Side-chain changes in a nanobody designed against a PIN domain-containing protein

The target was a PIN domain-containing protein from Actinomycetes.

Target sequence: MRNVIFLDTSVVCNIIPVPGLDQNSEEIKLEMANQMKSGTDFILPITTVIETGNHIAQVPNGDLRRTTAERFRSTLQMVIEGKAPWILHDIPWDKDFLMRFLAGAGTGSTYVEHATSQVGAGDLCILTEREQYADRTGINAGIWTLDRGLDAYNL

Starting nanobody, numbered sequentially along the chain: QVQLVESGGGSVQAGGSLRLSCAASGYTDSAYIMAWFRQAPGKGDERVAVIITDDGSTNYADSVKGRFTISQDNAKNTVYLQMNSLKPEDTALYYCASKEVGRTPGGPINWGQGTQVTVSS

Co-folded model of the target and the binder:
Amino acid sequence: MRNVIFLDTSVVCNIIPVPGLDQNSEEIKLEMANQMKSGTDFILPITTVIETGNHIAQVPNGDLRRTTAERFRSTLQMVIEGKAPWILHDIPWDKDFLMRFLAGAGTGSTYVEHATSQVGAGDLCILTEREQYADRTGINAGIWTLDRGLDAYNL
Amino acid sequence: QVQLVESGGGSVQAGGSLRLSCAASGYTDSAYIMAWFRQAPGKGDERVAVIITDDGSTNYADSVKGRFTISQDNAKNTVYLQMNSLKPEDTALYYCASKEVGRTPGGPINWGQGTQVTVSS
Repeated sequence: MRNVIFLDTSVVCNIIPVPGLDQNSEEIKLEMANQMKSGTDFILPITTVIETGNHIAQVPNGDLRRTTAERFRSTLQMVIEGKAPWILHDIPWDKDFLMRFLAGAGTGSTYVEHATSQVGAGDLCILTEREQYADRTGINAGIWTLDRGLDAYNL
Repeated sequence: QVQLVESGGGSVQAGGSLRLSCAASGYTDSAYIMAWFRQAPGKGDERVAVIITDDGSTNYADSVKGRFTISQDNAKNTVYLQMNSLKPEDTALYYCASKEVGRTPGGPINWGQGTQVTVSS
């Protein structure tokens, strides 16, 4: 049985790790290893890539910023190569994506309602990408996040 | 082993109110995501309300906003769904679900068996 999980920024920052955003790194890396043993595949949503990259660029120490960027580059190279546990999820930024995003990605709340309740656009993009993935593949992917609001959509 | 037991269902006239309860047992000291779902005849499942137990944050489906309220009593490990201004289209089997908030992807989801709500004209 195929198990697929979208990773959000909070989890990825612990995996790289990103200095200052890595408080749970040991626990998260151990769990990542356990998931890999169970045959789980991971997807990096585009918003996770952008947000993690932005965090890396804000690391104050130049040497740490450089070495952190090197680690993220290596991870992205593995995604490009389709090296386990990574799946490259090549989803177009198009009309269908934006229509799903504005409609709320099947959550029962629109983008405006989510934004009004202080739910971030990055989270809604992850949910939108997961909805498109499910429609294309039939796979209801999980979301691995430390954000309790986003974790609720694993229900 | 987490178990969820719903109660409070029944028959009510349109415009009336009901309060559903979801009593949980077997919980650890962790935070939980608790949700109410409903399944109307011939329709798919709809998540109507969510609460996160440690900070009390909530979310509602558009179809019930302003009419339904989810709340909790953490001392009793019980979540409530107050349903006001009920309409015939609210007729459904209502059931609760829970998931432990955690750093582990895909932690187990616990499901209740449900309680029937019938709203007549």

Every structure and every statement about binding below came from computation, not from experiment.

The K99L variant was predicted to bind the target far less tightly than its parent, the starting design. Lys99, in the binder's CDR3 loop, had formed a salt bridge with target Asp151 and rested against Asn154 and Leu155. With leucine there, the binder could not be placed reliably on the target. Leucine offers nonpolar bulk but no charge, so loss of the salt bridge probably contributed.

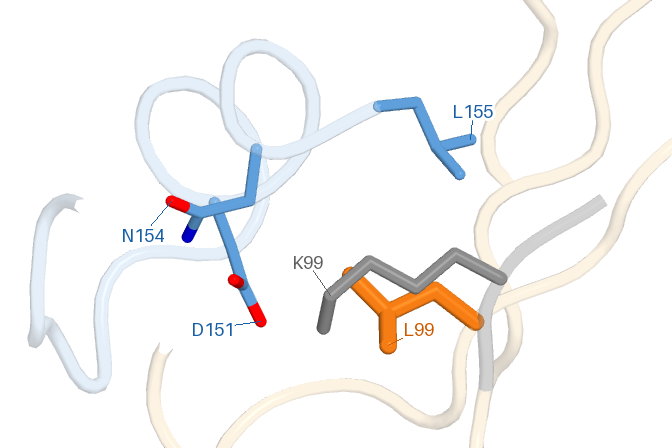
K99L beside target Asp151, Asn154 and Leu155, with the old side chain in gray, the new one in orange and target residues in blue. These views use one predicted model apiece and draw its polar contacts as dashes; only those that persist from model to model count as bonds in the text.

Once K99R was introduced instead, the nanobody became a much weaker binder in the prediction. Arginine kept the positive charge, yet no dependable model of the complex emerged. Charge alone therefore seemed insufficient, and the site by target Asp151 may suit lysine's compact amino group better than a broad guanidinium group. Lys99 was retained.

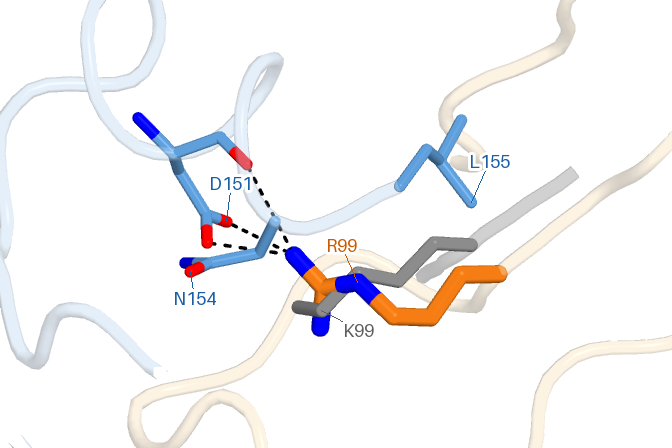
K99R with target Asp151, Asn154 and Leu155.

The R103Y variant was essentially no different from the parent in computed binding. In CDR3, Arg103 had made a salt bridge with target Glu27, contacted Asn24 and Leu146, and formed a backbone hydrogen bond to Trp144. Tyrosine gave up the salt bridge but kept the packing and the backbone bond, adding a hydrogen bond to Asn24 and contact with Ile28. These gains plausibly offset the loss, and the change was not adopted.

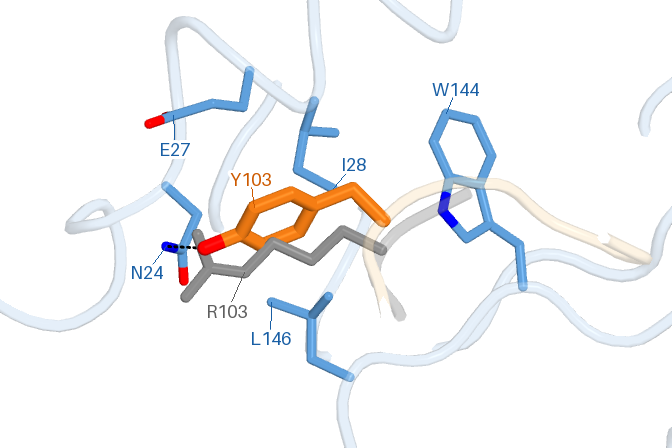
R103Y among target Asn24, Glu27, Ile28, Trp144 and Leu146.

The D54R variant was modelled as binding far less tightly than the parent. Asp54, in CDR2, had been paired with target Arg148 in a salt bridge. Reversing the charge would put two positive groups together, a likely reason that no convincing binding arrangement was found.

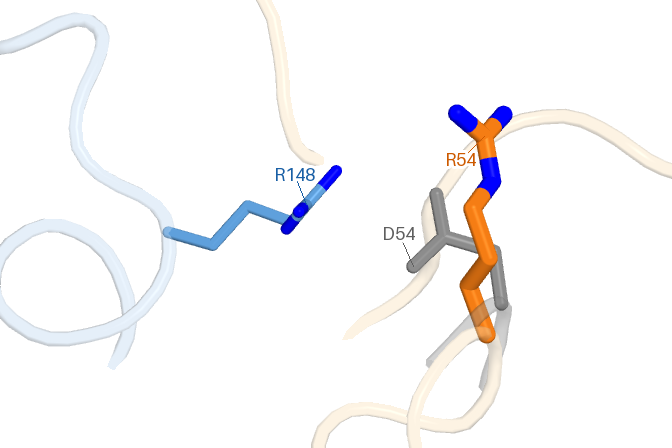
D54R with target Arg148.

With T104K and G106N introduced together, the nanobody became a tighter predicted binder. Lys104 lay against target Glu31 as threonine had, possibly benefiting from the nearby negative charge. Asn106 grazed target Asn3, Ile5 and Gln35, where glycine had made no consistent contact. Beyond these CDR3 changes, target Leu155 gained contact with binder Ala35 and lost it with Lys99. This variant could not apportion credit between the two changes, and both were carried forward in the new parent.

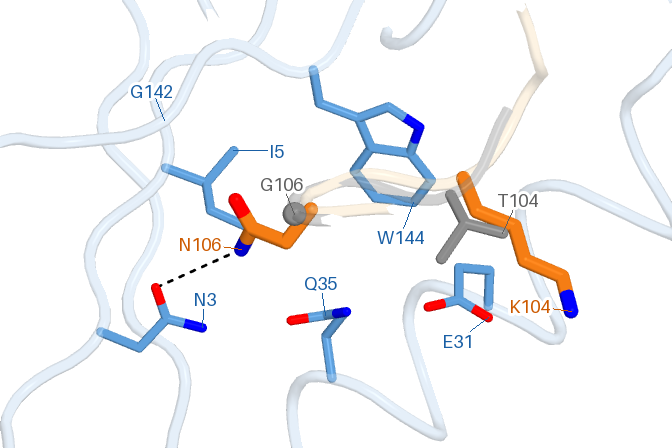
T104K and G106N with target Asn3, Ile5, Glu31, Gln35, Gly142 and Trp144.

The P105I variant was predicted to be a much weaker binder than this parent. Pro105, in CDR3, had nestled against target Ile5, Glu31, Gln35 and Trp144, whereas the isoleucine variant gave no trustworthy complex. Both residues are nonpolar, which suggested that proline's compact ring or its restraint on the backbone mattered more than hydrophobicity alone.

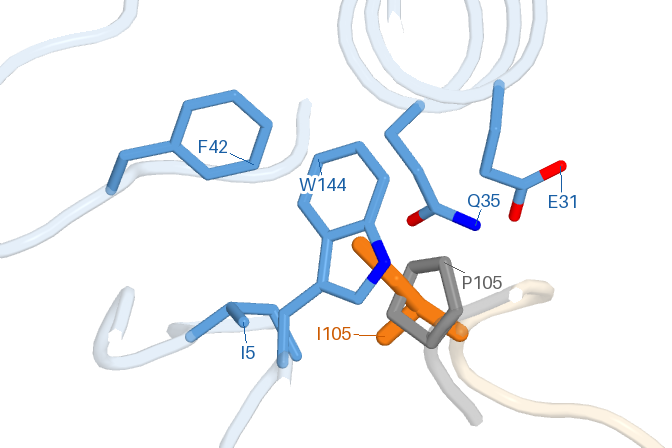
P105I with target Ile5, Glu31, Gln35, Phe42 and Trp144.

The G102I variant was computed to bind more tightly than the parent, and replaced it. Gly102, in CDR3, had only brushed target Thr145, Leu146 and Asp151. Isoleucine made no persistent contact with the target, and binder Ala35 lost its contact with Leu155. The contacts did not explain the gain, although replacing a flexible glycine may have steadied the loop.

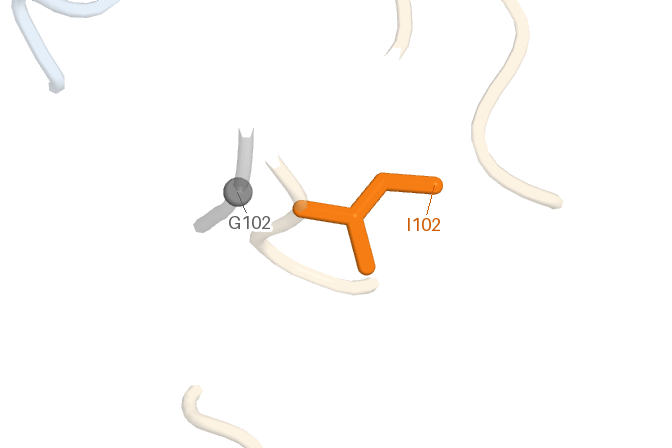
G102I, with no target residue near enough to be drawn.

When R103Y was introduced into this newer parent, predicted binding became far weaker. Tyrosine again traded the salt bridge with target Glu27 for a hydrogen bond to Asn24, but this time it lacked both the backbone bond to Trp144 and the contact with Ile28. Binder Lys99 also lost contact with target Asn154, and a new salt bridge between binder Lys65 and target Glu113 did not make up the difference. The altered loop apparently could not accommodate a change that had earlier been neutral, and Arg103 stayed.

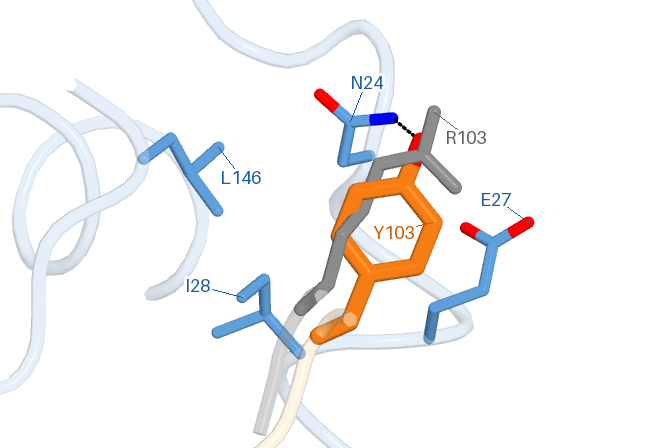
R103Y with target Asn24, Glu27, Ile28 and Leu146.

The variant combining D54W and P105M was a much weaker binder than the parent by computation, and its position on the target was uncertain. Tryptophan removed the negative charge that had paired with target Arg148, while methionine put a flexible chain where proline had met Ile5 and Trp144. Either change, or both, could have been responsible.

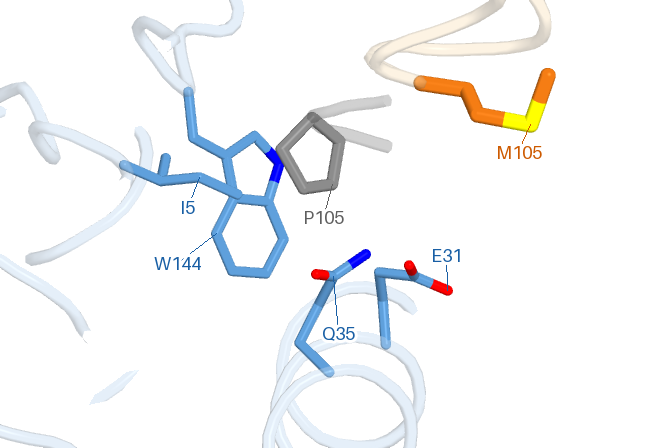
P105M, with the variant laid onto the earlier design's pose, beside target Ile5, Glu31, Gln35 and Trp144.

The P105V variant was expected to bind far less tightly than the parent. Valine is close to proline in size, yet it yielded no reliable fit against the target surface around Ile5 and Trp144. This supported the inference that the ring and its backbone geometry were what suited the site.

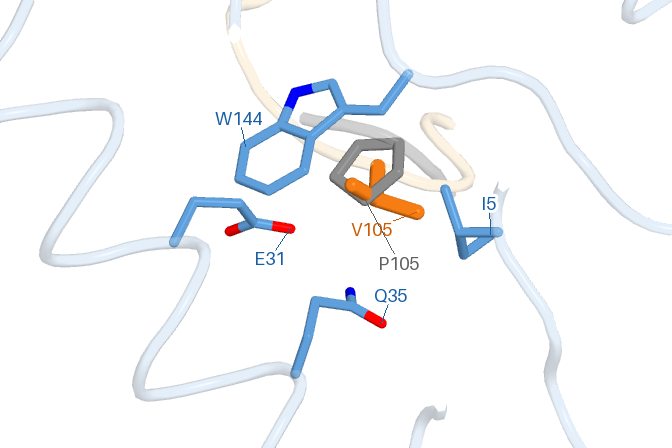
P105V with target Ile5, Glu31, Gln35 and Trp144.

Once G107T was introduced, the nanobody became a tighter binder in the model, and this variant became the parent. Neither glycine nor threonine at this CDR3 position held a steady contact with the target. The neighboring Asn106, however, now formed a hydrogen bond to target Asn3 and packed against Ile5. The benefit thus appeared indirect, with the more restricted threonine backbone perhaps positioning its neighbor.

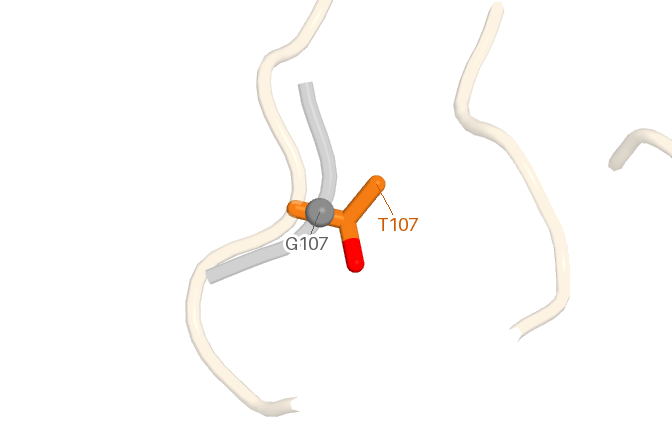
G107T, with no target residue close enough to be shown.

The K104T variant, which restored the starting residue, was a far weaker predicted binder than the parent. Both side chains lay against target Glu31, so the contacts did not account for the difference. Lysine's reach and its attraction to the glutamate were plausible causes, although no salt bridge was modelled. The reversal indicated that Lys104 mattered in its own right, at least in this parent.

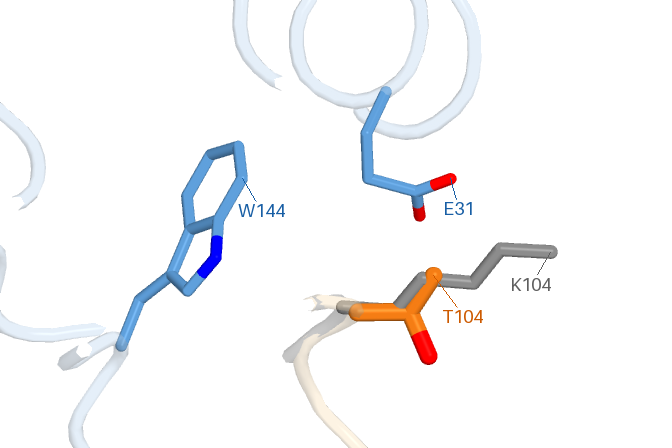
K104T with target Glu31 and Trp144.

The variant carrying R103Q and I109L was predicted to bind much less tightly than the parent, and no well-defined complex was obtained. Neutral glutamine could not reproduce the salt bridge from Arg103 to target Glu27, and leucine reshaped a CDR3 side chain that had rested on target Leu155. The two effects could not be separated.

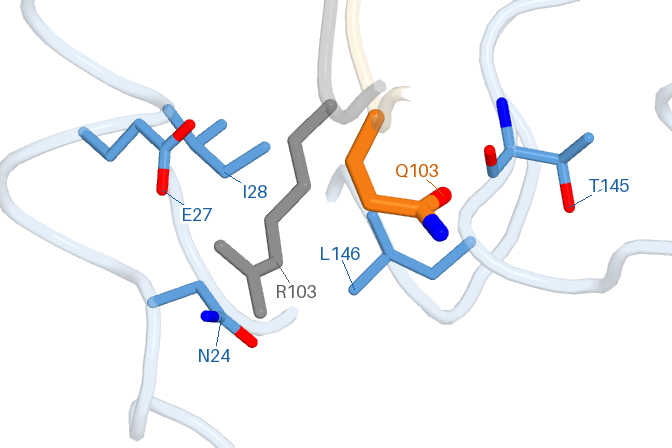
R103Q with target Asn24, Glu27, Ile28, Thr145 and Leu146.

With K104V in place, computed binding became far weaker. Valine still touched target Glu31, so the contacts again offered no explanation. Like threonine, it is short, branched and uncharged, consistent with a preference for a long, positive side chain beside the glutamate.

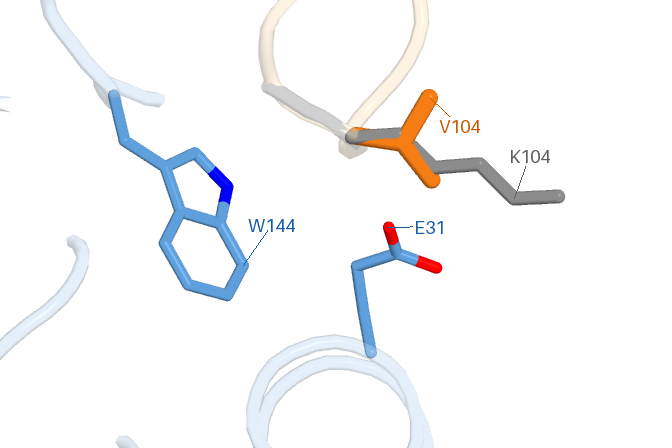
K104V with target Glu31 and Trp144.

The variant with D55N and P105N was modelled as a much weaker binder than the parent, with no dependable placement on the target. Asp55, in CDR2, had made no lasting target contact, whereas Pro105 had packed against Ile5, Glu31, Gln35 and Trp144. The earlier proline replacements made P105N the likelier cause, but D55N was not tested alone.

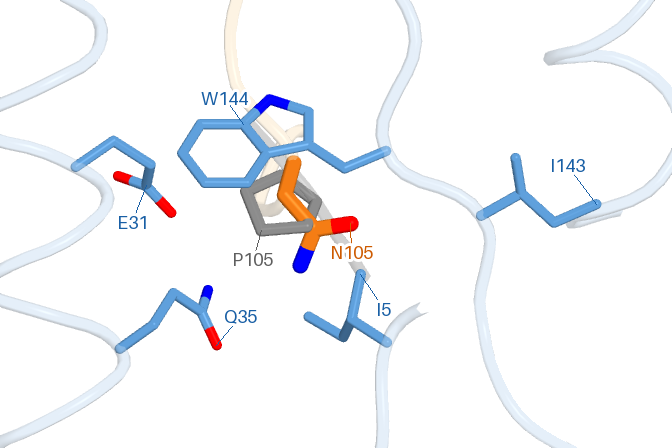
P105N with target Ile5, Glu31, Gln35, Ile143 and Trp144.

The best design overall carried G102I, T104K, G106N and G107T. It was predicted to bind far more tightly than the starting nanobody, and its interface was modelled with confidence.

Final sequence: QVQLVESGGGSVQAGGSLRLSCAASGYTDSAYIMAWFRQAPGKGDERVAVIITDDGSTNYADSVKGRFTISQDNAKNTVYLQMNSLKPEDTALYYCASKEVIRKPNTPINWGQGTQVTVSS

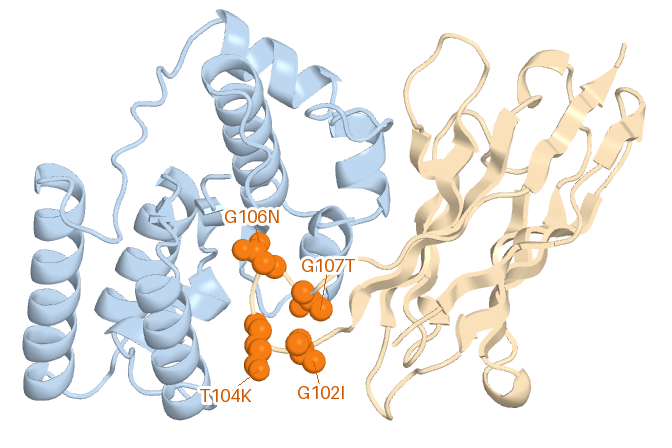
The final complex, with the target in pale blue, the binder in pale orange and side chains that differ from the start as orange spheres.

Taken together, the predictions favored a binder that met this target's charges with opposite ones: Asp54 for target Arg148, Lys99 for Asp151, Arg103 for Glu27 and Lys104 beside Glu31. They favored proline at 105 against target Ile5 and Trp144, and branched residues over glycine at 102 and 107, probably for their effect on loop shape. Asn106 supplied a hydrogen bond to target Asn3, though its separate contribution was untested. Other contacts, also not probed individually, came from nonpolar Ile33, Phe37 and Ile109 around target Leu155, from Ile52 and Val101 against Arg148, and from Arg47, which hydrogen-bonded to the backbone of Ala152. The predictions disfavored replacing Pro105, reversing the charge at 54, putting a short neutral residue at 104, and exchanging Lys99 even for arginine. Tyrosine at 103 was tolerated only in the starting loop, leaving arginine the favored choice there.